# Changing a minibinder for 14 kDa phosphohistidine phosphatase

The starting design is a 92-residue minibinder that lays its third helix against a metazoan 14 kDa phosphohistidine phosphatase.

Target sequence: MAAAEGLSRIPDVDIDPDGVFKYVLIRVRPAEGAGPGKDIVRGYSWAEYHADIYDKIAAEIEKQGYNCECLGGGRISHKSKEKKIHVYGYSVGFGRAKHSVSTEKLKSSYPDYKVTWADEGY

Starting design: EPDVEEVVRVLLSAARPIDAARVLAAIARARSPLSALRYFIEAMSEAGVPMSLRGRELSVRHRGRTYRFPIGLDPDYLRRFFSELRARLRRQ

Co-folded model of the target and the binder:
């Protein structure tokens, strides 16, 4: 389960269905071997701090035999009725995620949505 | 590496007043010294004392002034840093 083949079982995107919430971009690599890693998007309204998301998700993924690195964070505005997602802002603790990477992941998971991003915003 | 007691003393003096209860609660969530630093920076910033980290330089903006501190990032340094920080905040 720690092999590169098992990496596909970790969802590329998991975000709350609606709201404005913090998110992090996480790089996941097999703990052993030279297999390629991938970047995943995680965002949840329950999180008071970006570290809440990263620490929880990283601990869960690392138990499966992977190594994690937080590549930064921001916020997501998810408006399911309008089929719109907007990715913006930054984490003061982890830095700004490369939102263009996060947006491509979100477009793949929500192909009928309008997904936009900006470095600015609160 | 920078002296832990001096850095913590100057940082807390520069950032006063501090919401000690909020900061202590945030740091208590951490499972590692580096995680504690992430919680500290975010909690201080949300409490109205903007902080950031670039490389090994911690910046604090408070009352129109900017203070810059060199800080160690290895686990042993950070454990001592947060031990000292917690001790001083609990005395408030």
């Amino acid at each position: 389960m720690a092999a590169a083949e098992g990496l596909s079982r970790i969802p590329d995107v998991d975000i709350d269905p609606d709201g404005v919430f913090k998110y992090v971009l996480i790089r996941v690599r097999p703990a052993e071997g030279a297999g390629p890693g991938k970047d995943i998007v995680r965002g949840y309204s329950w999180a008071e701090y970006h570290a809440d998301i990263y620490d929880k998700i990283a601990a869960e993924i690392e138990k499966q035999g992977y190594n994690c690195e937080c590549l930064g964070g921001g916020r997501i505005s998810h408006k399911s009725k309008e089929k719109k997602i907007h990715v913006y802002g930054y984490s003061v603790g982890f830095g700004r995620a490369k939102h263009s990477v996060s947006t491509e992941k979100l477009k793949s998971s929500y192909p009928d949505y309008k997904v936009t991003w900006a470095d600015e915003g609160y | 590496e920078p002296d832990v007691e001096e850095v913590v003393r100057v940082l807390l003096s520069a950032a006063r007043p501090i919401d000690a209860a909020r900061v202590l609660a945030a740091i208590a969530r951490a499972r590692s010294p580096l995680s504690a630093l992430r919680y500290f920076i975010e909690a201080m910033s949300e409490a109205g004392v903007p902080m950031s980290l670039r490389g090994r330089e911690l910046s604090v903006r408070h009352r129109g002034r900017t203070y810059r501190f060199p800080i160690g990032l290895d686990p042993d340094y950070l454990r001592r840093f947060f031990s000292e920080l917690r001790a001083r905040l609990r005395r408030q």

On that helix, Glu42 forms a salt bridge with target Lys22 and hydrogen bonds with target His50. Tyr39 rests against target Tyr49, Ala51 and Asp52, while Ile41 and Ser45 meet target Val92. From helix 2, Arg29 pairs with target Glu48 and Asp52. Throughout, residues belong to the binder unless marked as the target's.

All structures and outcomes here come from computation, and none from an experiment.

## Arg38Leu, Tyr39Leu and Ala43Arg

Is it true that Arg38Leu, Tyr39Leu and Ala43Arg leave binding unaffected?

No, predicted binding drops sharply from the start, and the variant cannot be placed reliably. On helix 3, leucines cannot make Arg38's hydrogen bond to the target Gly93 backbone or Tyr39's to target Asp52. Arg43 may also crowd target Tyr49, where alanine fits.

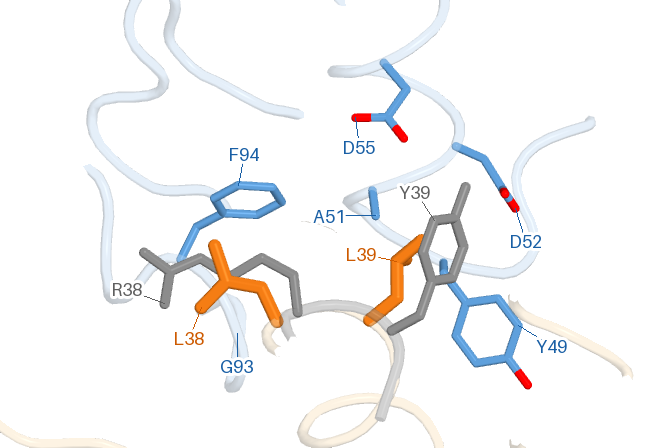
Tyr39Leu and Arg38Leu overlaid on the earlier pose near target Asp52 and Phe94, with old side chains gray, new ones orange and target residues blue. Only one of the repeated predictions is pictured each time, with dashes for its possible hydrogen bonds; the text follows the consensus of the predictions, so the two can differ.

## Glu46Asp and Arg63Glu

Should Glu46Asp with Arg63Glu count as a gain in binding?

Yes, predicted binding rises, making this the best design so far. The shorter Asp46 on helix 3 gives up a salt bridge to target Lys22 and now only grazes target Tyr49. Loop position 63 has no lasting contact either way, so the contacts do not explain the gain.

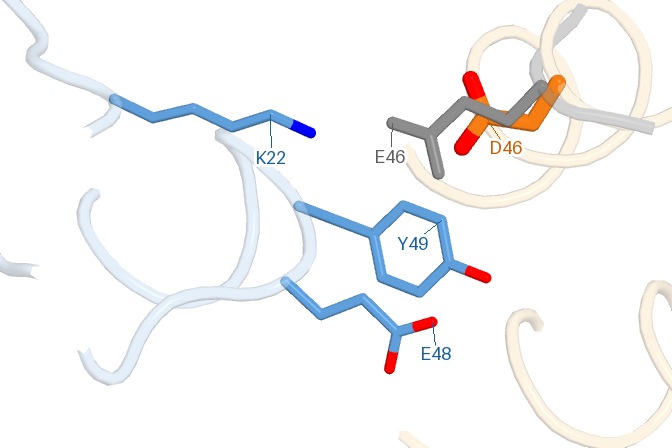
Glu46Asp beside target Lys22, Glu48 and Tyr49.

## Ser35Tyr and Glu42Gln

Are Ser35Tyr and Glu42Gln together a gain or a loss?

A large predicted loss, with no dependable placement. On helix 3, tyrosine may be too bulky to replace Ser35's hydrogen bond to target Asp55. Glutamine keeps Glu42's size but lacks the charge that pairs with target Lys22.

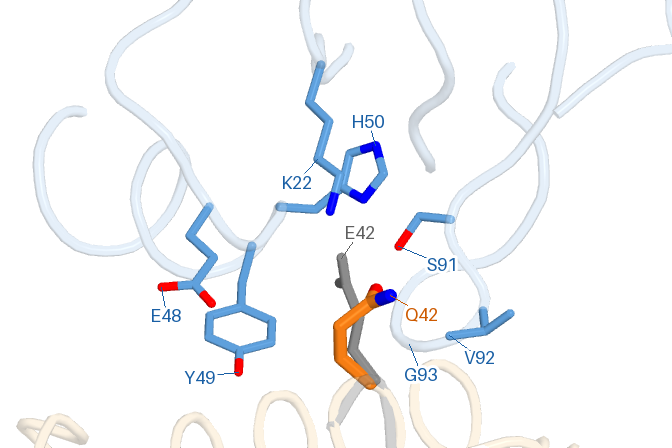
Glu42Gln overlaid on the earlier pose near target Lys22 and His50.

## Leu12Ile and Ile41Val

Do Leu12Ile and Ile41Val tend to improve or spoil binding?

They improve predicted binding, and both are kept. Position 12 in helix 1 makes no steady contact. The smaller Val41 still meets target Val92 but leaves target Gly93, while Leu53 in strand 1 gains a backbone-to-backbone hydrogen bond with target Val92. Less bulk may let the strand settle closer, though neither change is tested alone.

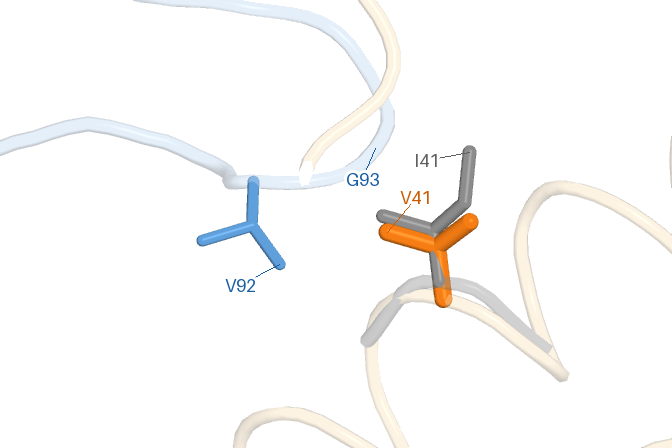
Ile41Val beside target Val92 and Gly93.

## Ala47Gly and Ser52Glu

True or false: Ala47Gly with Ser52Glu favors binding over the best design so far?

False; predicted binding is much weaker. Position 52 in strand 1 stays against target Val92, and position 47 still has no steady contact, but Ser45 loses its contact with target Val92. Flexible glycine may loosen helix 3.

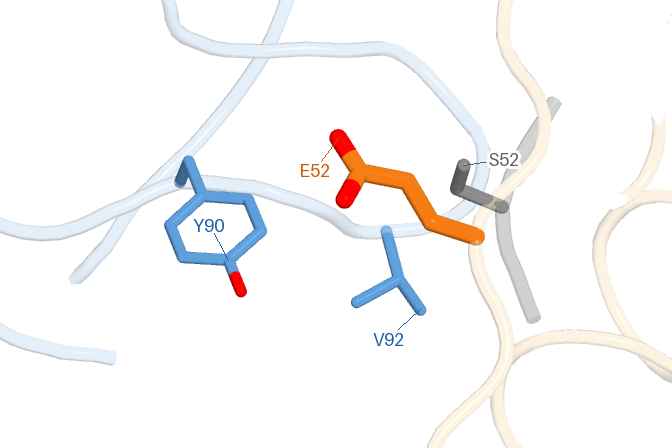
Ser52Glu beside target Tyr90 and Val92.

## Ala30Ser, Ser35Gly and Tyr39Arg

Is there any benefit from Ala30Ser, Ser35Gly and Tyr39Arg?

None; they are a predicted liability. Gly35 loses serine's hydrogen bond to target Asp55, which loop residue Ser30 merely brushes. Arg39 trades tyrosine's packing and hydrogen bonds at target Asp52 for salt bridges to target Asp52 and Asp55, and Asp46 gains one to target Lys22. The added charge pairs apparently fail to cover the losses.

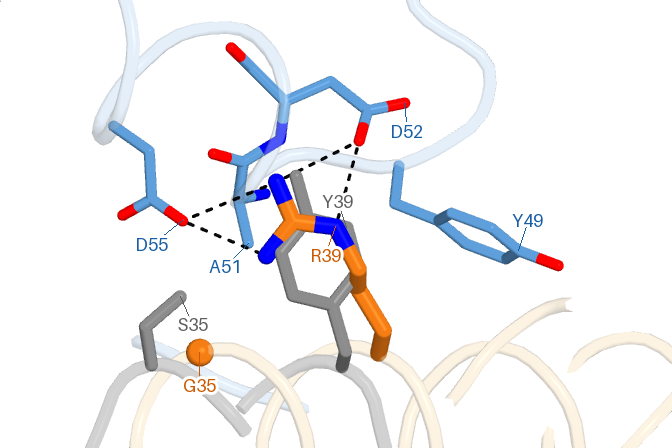
Tyr39Arg and Ser35Gly near target Asp52 and Asp55.

## Arg22Leu, Glu42Tyr and Leu53Tyr

Is binding unaffected by Arg22Leu, Glu42Tyr and Leu53Tyr?

No, computed binding falls steeply, and the binder's position becomes uncertain. Neutral side chains replace two salt-bridge partners: Arg22 in helix 2, paired with target Glu48, and Glu42, paired with target Lys22. Leu53 bonds through its backbone, so tyrosine's effect there is unclear.

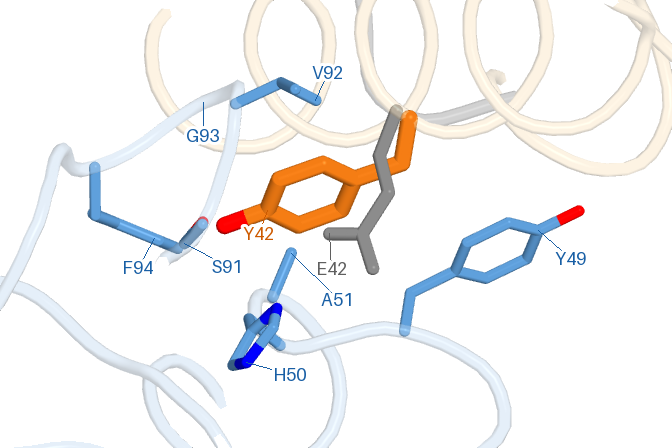
Glu42Tyr overlaid on the earlier pose near target Tyr49, His50 and Val92.

## Arg29His and Arg31Leu

Should Arg29His with Arg31Leu be considered a gain?

No, predicted binding is far weaker, with no trustworthy arrangement. Histidine, shorter and mostly neutral, probably cannot bridge target Glu48 and Asp52 as Arg29 does. Leucine also removes the charge of loop residue Arg31, which only skims target Asp55 and Ala59.

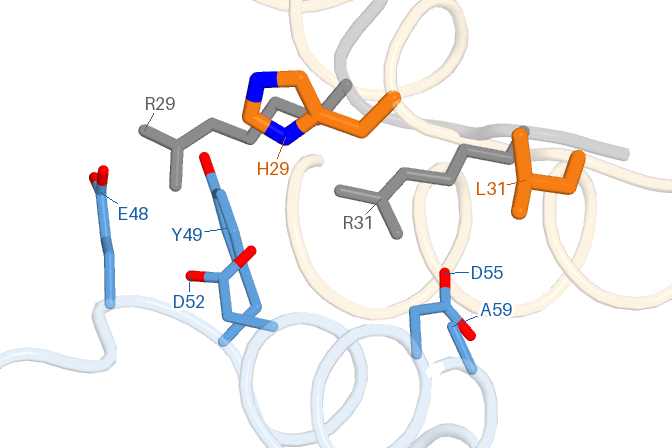
Arg29His and Arg31Leu with target Glu48, Asp52, Asp55 and Ala59.

## Arg29Val and Tyr39Val

Would Arg29Val with Tyr39Val be a gain or a loss?

A heavy loss in modelled binding, leaving the placement in doubt. Both original residues lie against target Tyr49 and make polar contacts with target Asp52. Short, nonpolar valines likely lack both the reach and the chemistry.

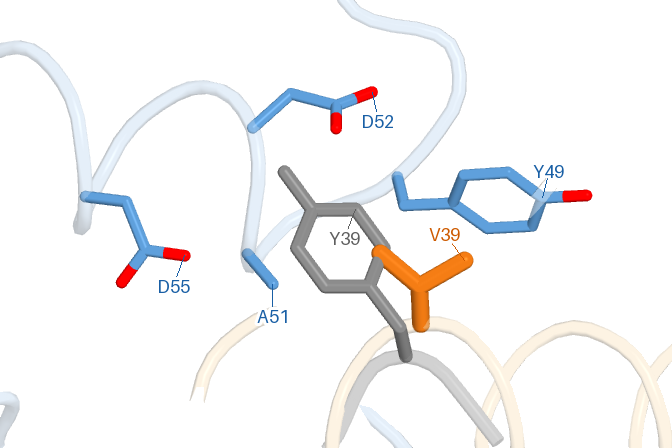
Tyr39Val with target Tyr49, Ala51 and Asp52.

## Ala25Gly and Arg54Ser

Do Ala25Gly and Arg54Ser help or harm binding?

They seem to do neither in the prediction, and are not kept. Position 25 in helix 2 and position 54 in strand 1 make no lasting target contact before or after, which may explain the tolerance.

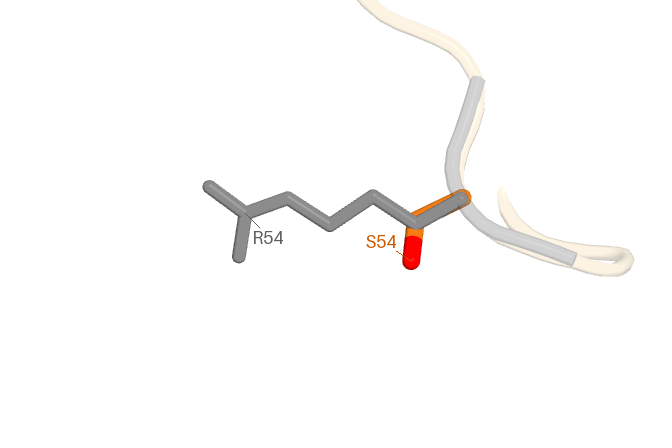
Arg54Ser, with no target residue near enough to draw.

## Arg38Pro, Ser45Ala and Met51Val

True or false: Arg38Pro, Ser45Ala and Met51Val favor binding?

False; predicted binding declines. Pro38 keeps arginine's contact with target Phe94 and, like Val41, gains one with target Gly93. Position 45 still meets target Val92, which strand position 51 still brushes. These contacts do not explain the decline, though proline may strain helix 3.

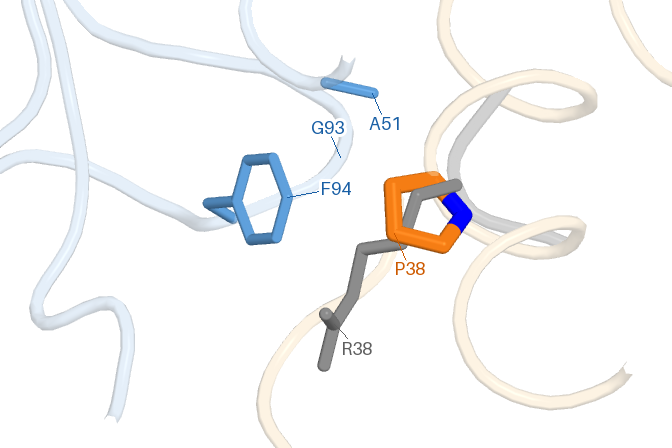
Arg38Pro beside target Ala51, Gly93 and Phe94.

## Tyr39Arg, Asp46Glu and Ser52Glu

Does any benefit come from Tyr39Arg, Asp46Glu and Ser52Glu?

None; predicted binding weakens. Glu46 regains the salt bridge to target Lys22, and position 52 stays against target Val92. Arg39 pairs with target Asp52 and Asp55 but loses tyrosine's contact with target Tyr49. An aromatic ring may suit this site better than a flexible, charged chain.

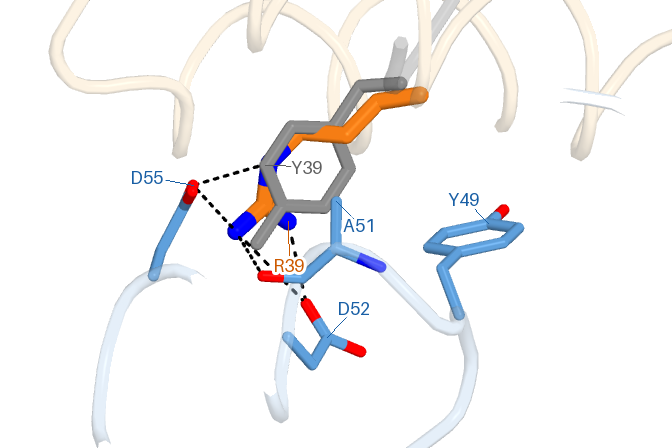
Tyr39Arg beside target Tyr49, Asp52 and Asp55.

## Tyr39Arg and Asp46Glu

Is it true that Tyr39Arg and Asp46Glu by themselves leave binding unaffected?

No, predicted binding falls far below that of the best design so far. Arg39 again pairs with target Asp52 and Asp55, and Glu46 with target Lys22, but neither rests on target Tyr49. Only Ser52Glu separates this trial from the previous one, so it appears to soften the loss.

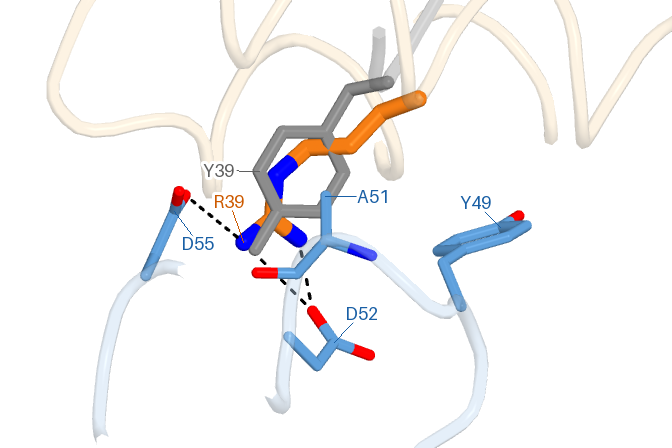
Tyr39Arg with target Tyr49, Ala51, Asp52 and Asp55.

## Glu42Thr and Leu53Ile

Do Glu42Thr and Leu53Ile qualify as a gain?

No, modelled binding is much poorer, and no reliable complex emerges. Threonine is uncharged and probably too short to engage target Lys22 and His50. Isoleucine could in principle keep Leu53's backbone bond to target Val92.

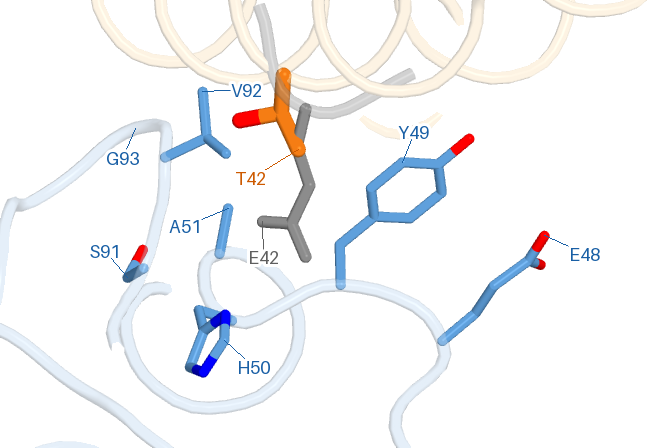
Glu42Thr with target Tyr49, His50 and Val92.

## Arg31Val, Tyr39Gln and Arg79Ala

Are Arg31Val, Tyr39Gln and Arg79Ala a gain or a loss?

A large predicted loss, with the new contacts uncertain. Arg31 touches the target only lightly, and Arg79 in helix 4 has no steady contact. Suspicion therefore falls on Gln39, which can hydrogen bond but has no ring to lay against target Tyr49.

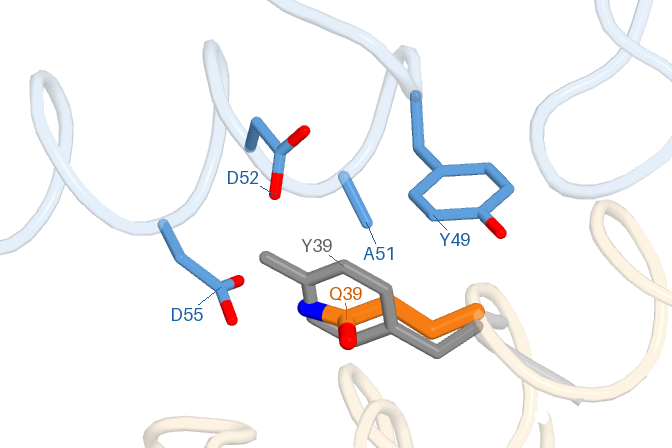
Tyr39Gln overlaid on the earlier pose near target Tyr49 and Asp52.

## Ala30Arg and Asp46Pro

Do Ala30Arg and Asp46Pro tend to improve or spoil binding?

They badly spoil predicted binding, and the binder finds no convincing position. Ala30 has no steady contact, and Asp46 only grazes target Lys22, Tyr49 and Tyr122, so little direct contact is at stake. Proline may distort helix 3, or arginine may crowd the loop.

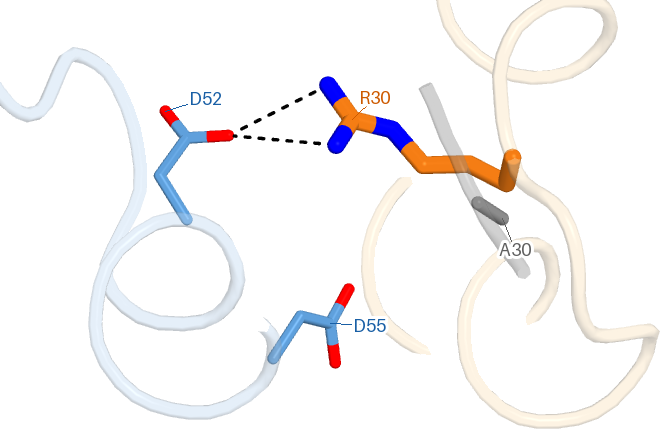
Ala30Arg with target Asp52 and Asp55.

## Val4Ile, Ala20Ser and Ser52Glu

True or false: Val4Ile, Ala20Ser and Ser52Glu favor binding?

True; predicted binding improves, and all three are kept. Positions 4 and 20, in helices 1 and 2, make no lasting contact, and Glu52 meets target Val92 as serine does, so the contacts offer no explanation. Glutamate's acceptance here points to Ala47Gly as the likelier cause of their earlier joint loss.

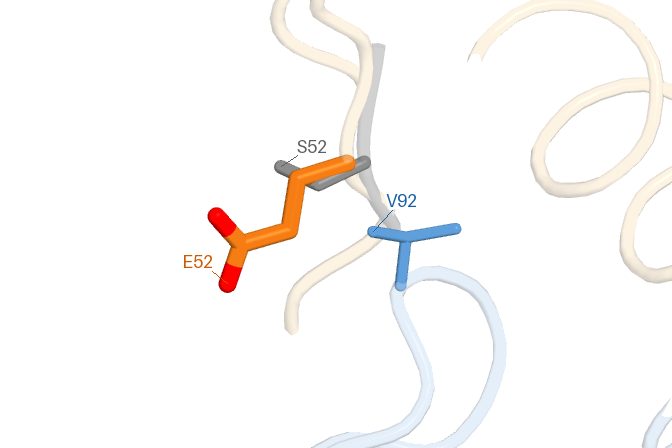
Ser52Glu beside target Val92.

## The final design and what the target wants

The best design overall carries Val4Ile, Leu12Ile, Ala20Ser, Ile41Val, Glu46Asp, Ser52Glu and Arg63Glu. Its interface is modelled with confidence, and it is predicted to bind far better than the start.

Final design: EPDIEEVVRVLISAARPIDSARVLAAIARARSPLSALRYFVEAMSDAGVPMELRGRELSVRHEGRTYRFPIGLDPDYLRRFFSELRARLRRQ

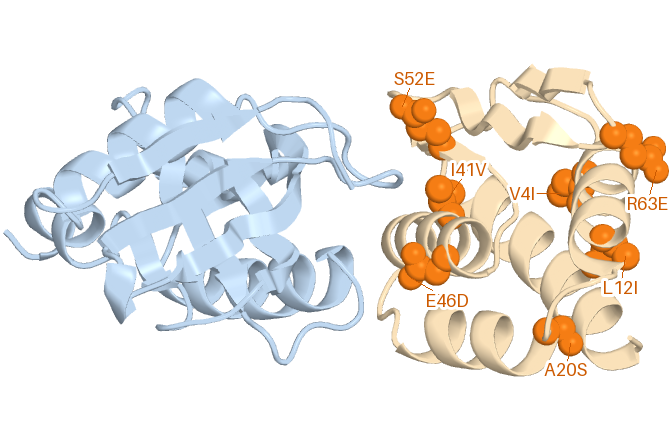
The final complex, with the target pale blue, the binder pale orange and side chains that differ from the start as orange spheres.

The predictions favor an interface carried by helix 3, with glutamate at 42 for target Lys22 and His50, tyrosine at 39 for target Tyr49, Ala51 and Asp52, and a small hydrogen-bonding serine at 35 for target Asp55. Long, positive arginines suit 22 and 29, facing target Glu48 and Asp52, and arginine at 38 reaches target Gly93 and Phe94. Small alanines at 26 and 43 fit against target Tyr49. Val41, Ser45 and Glu52 gather around target Val92, whose backbone bonds to that of Leu53.

Because the changes come in groups, single-position preferences remain inferences. The predictions disfavor variants that replace Arg29, Tyr39 or Glu42, or put glycine or proline in helix 3, and they do not reward extra salt bridges made at the expense of Tyr39.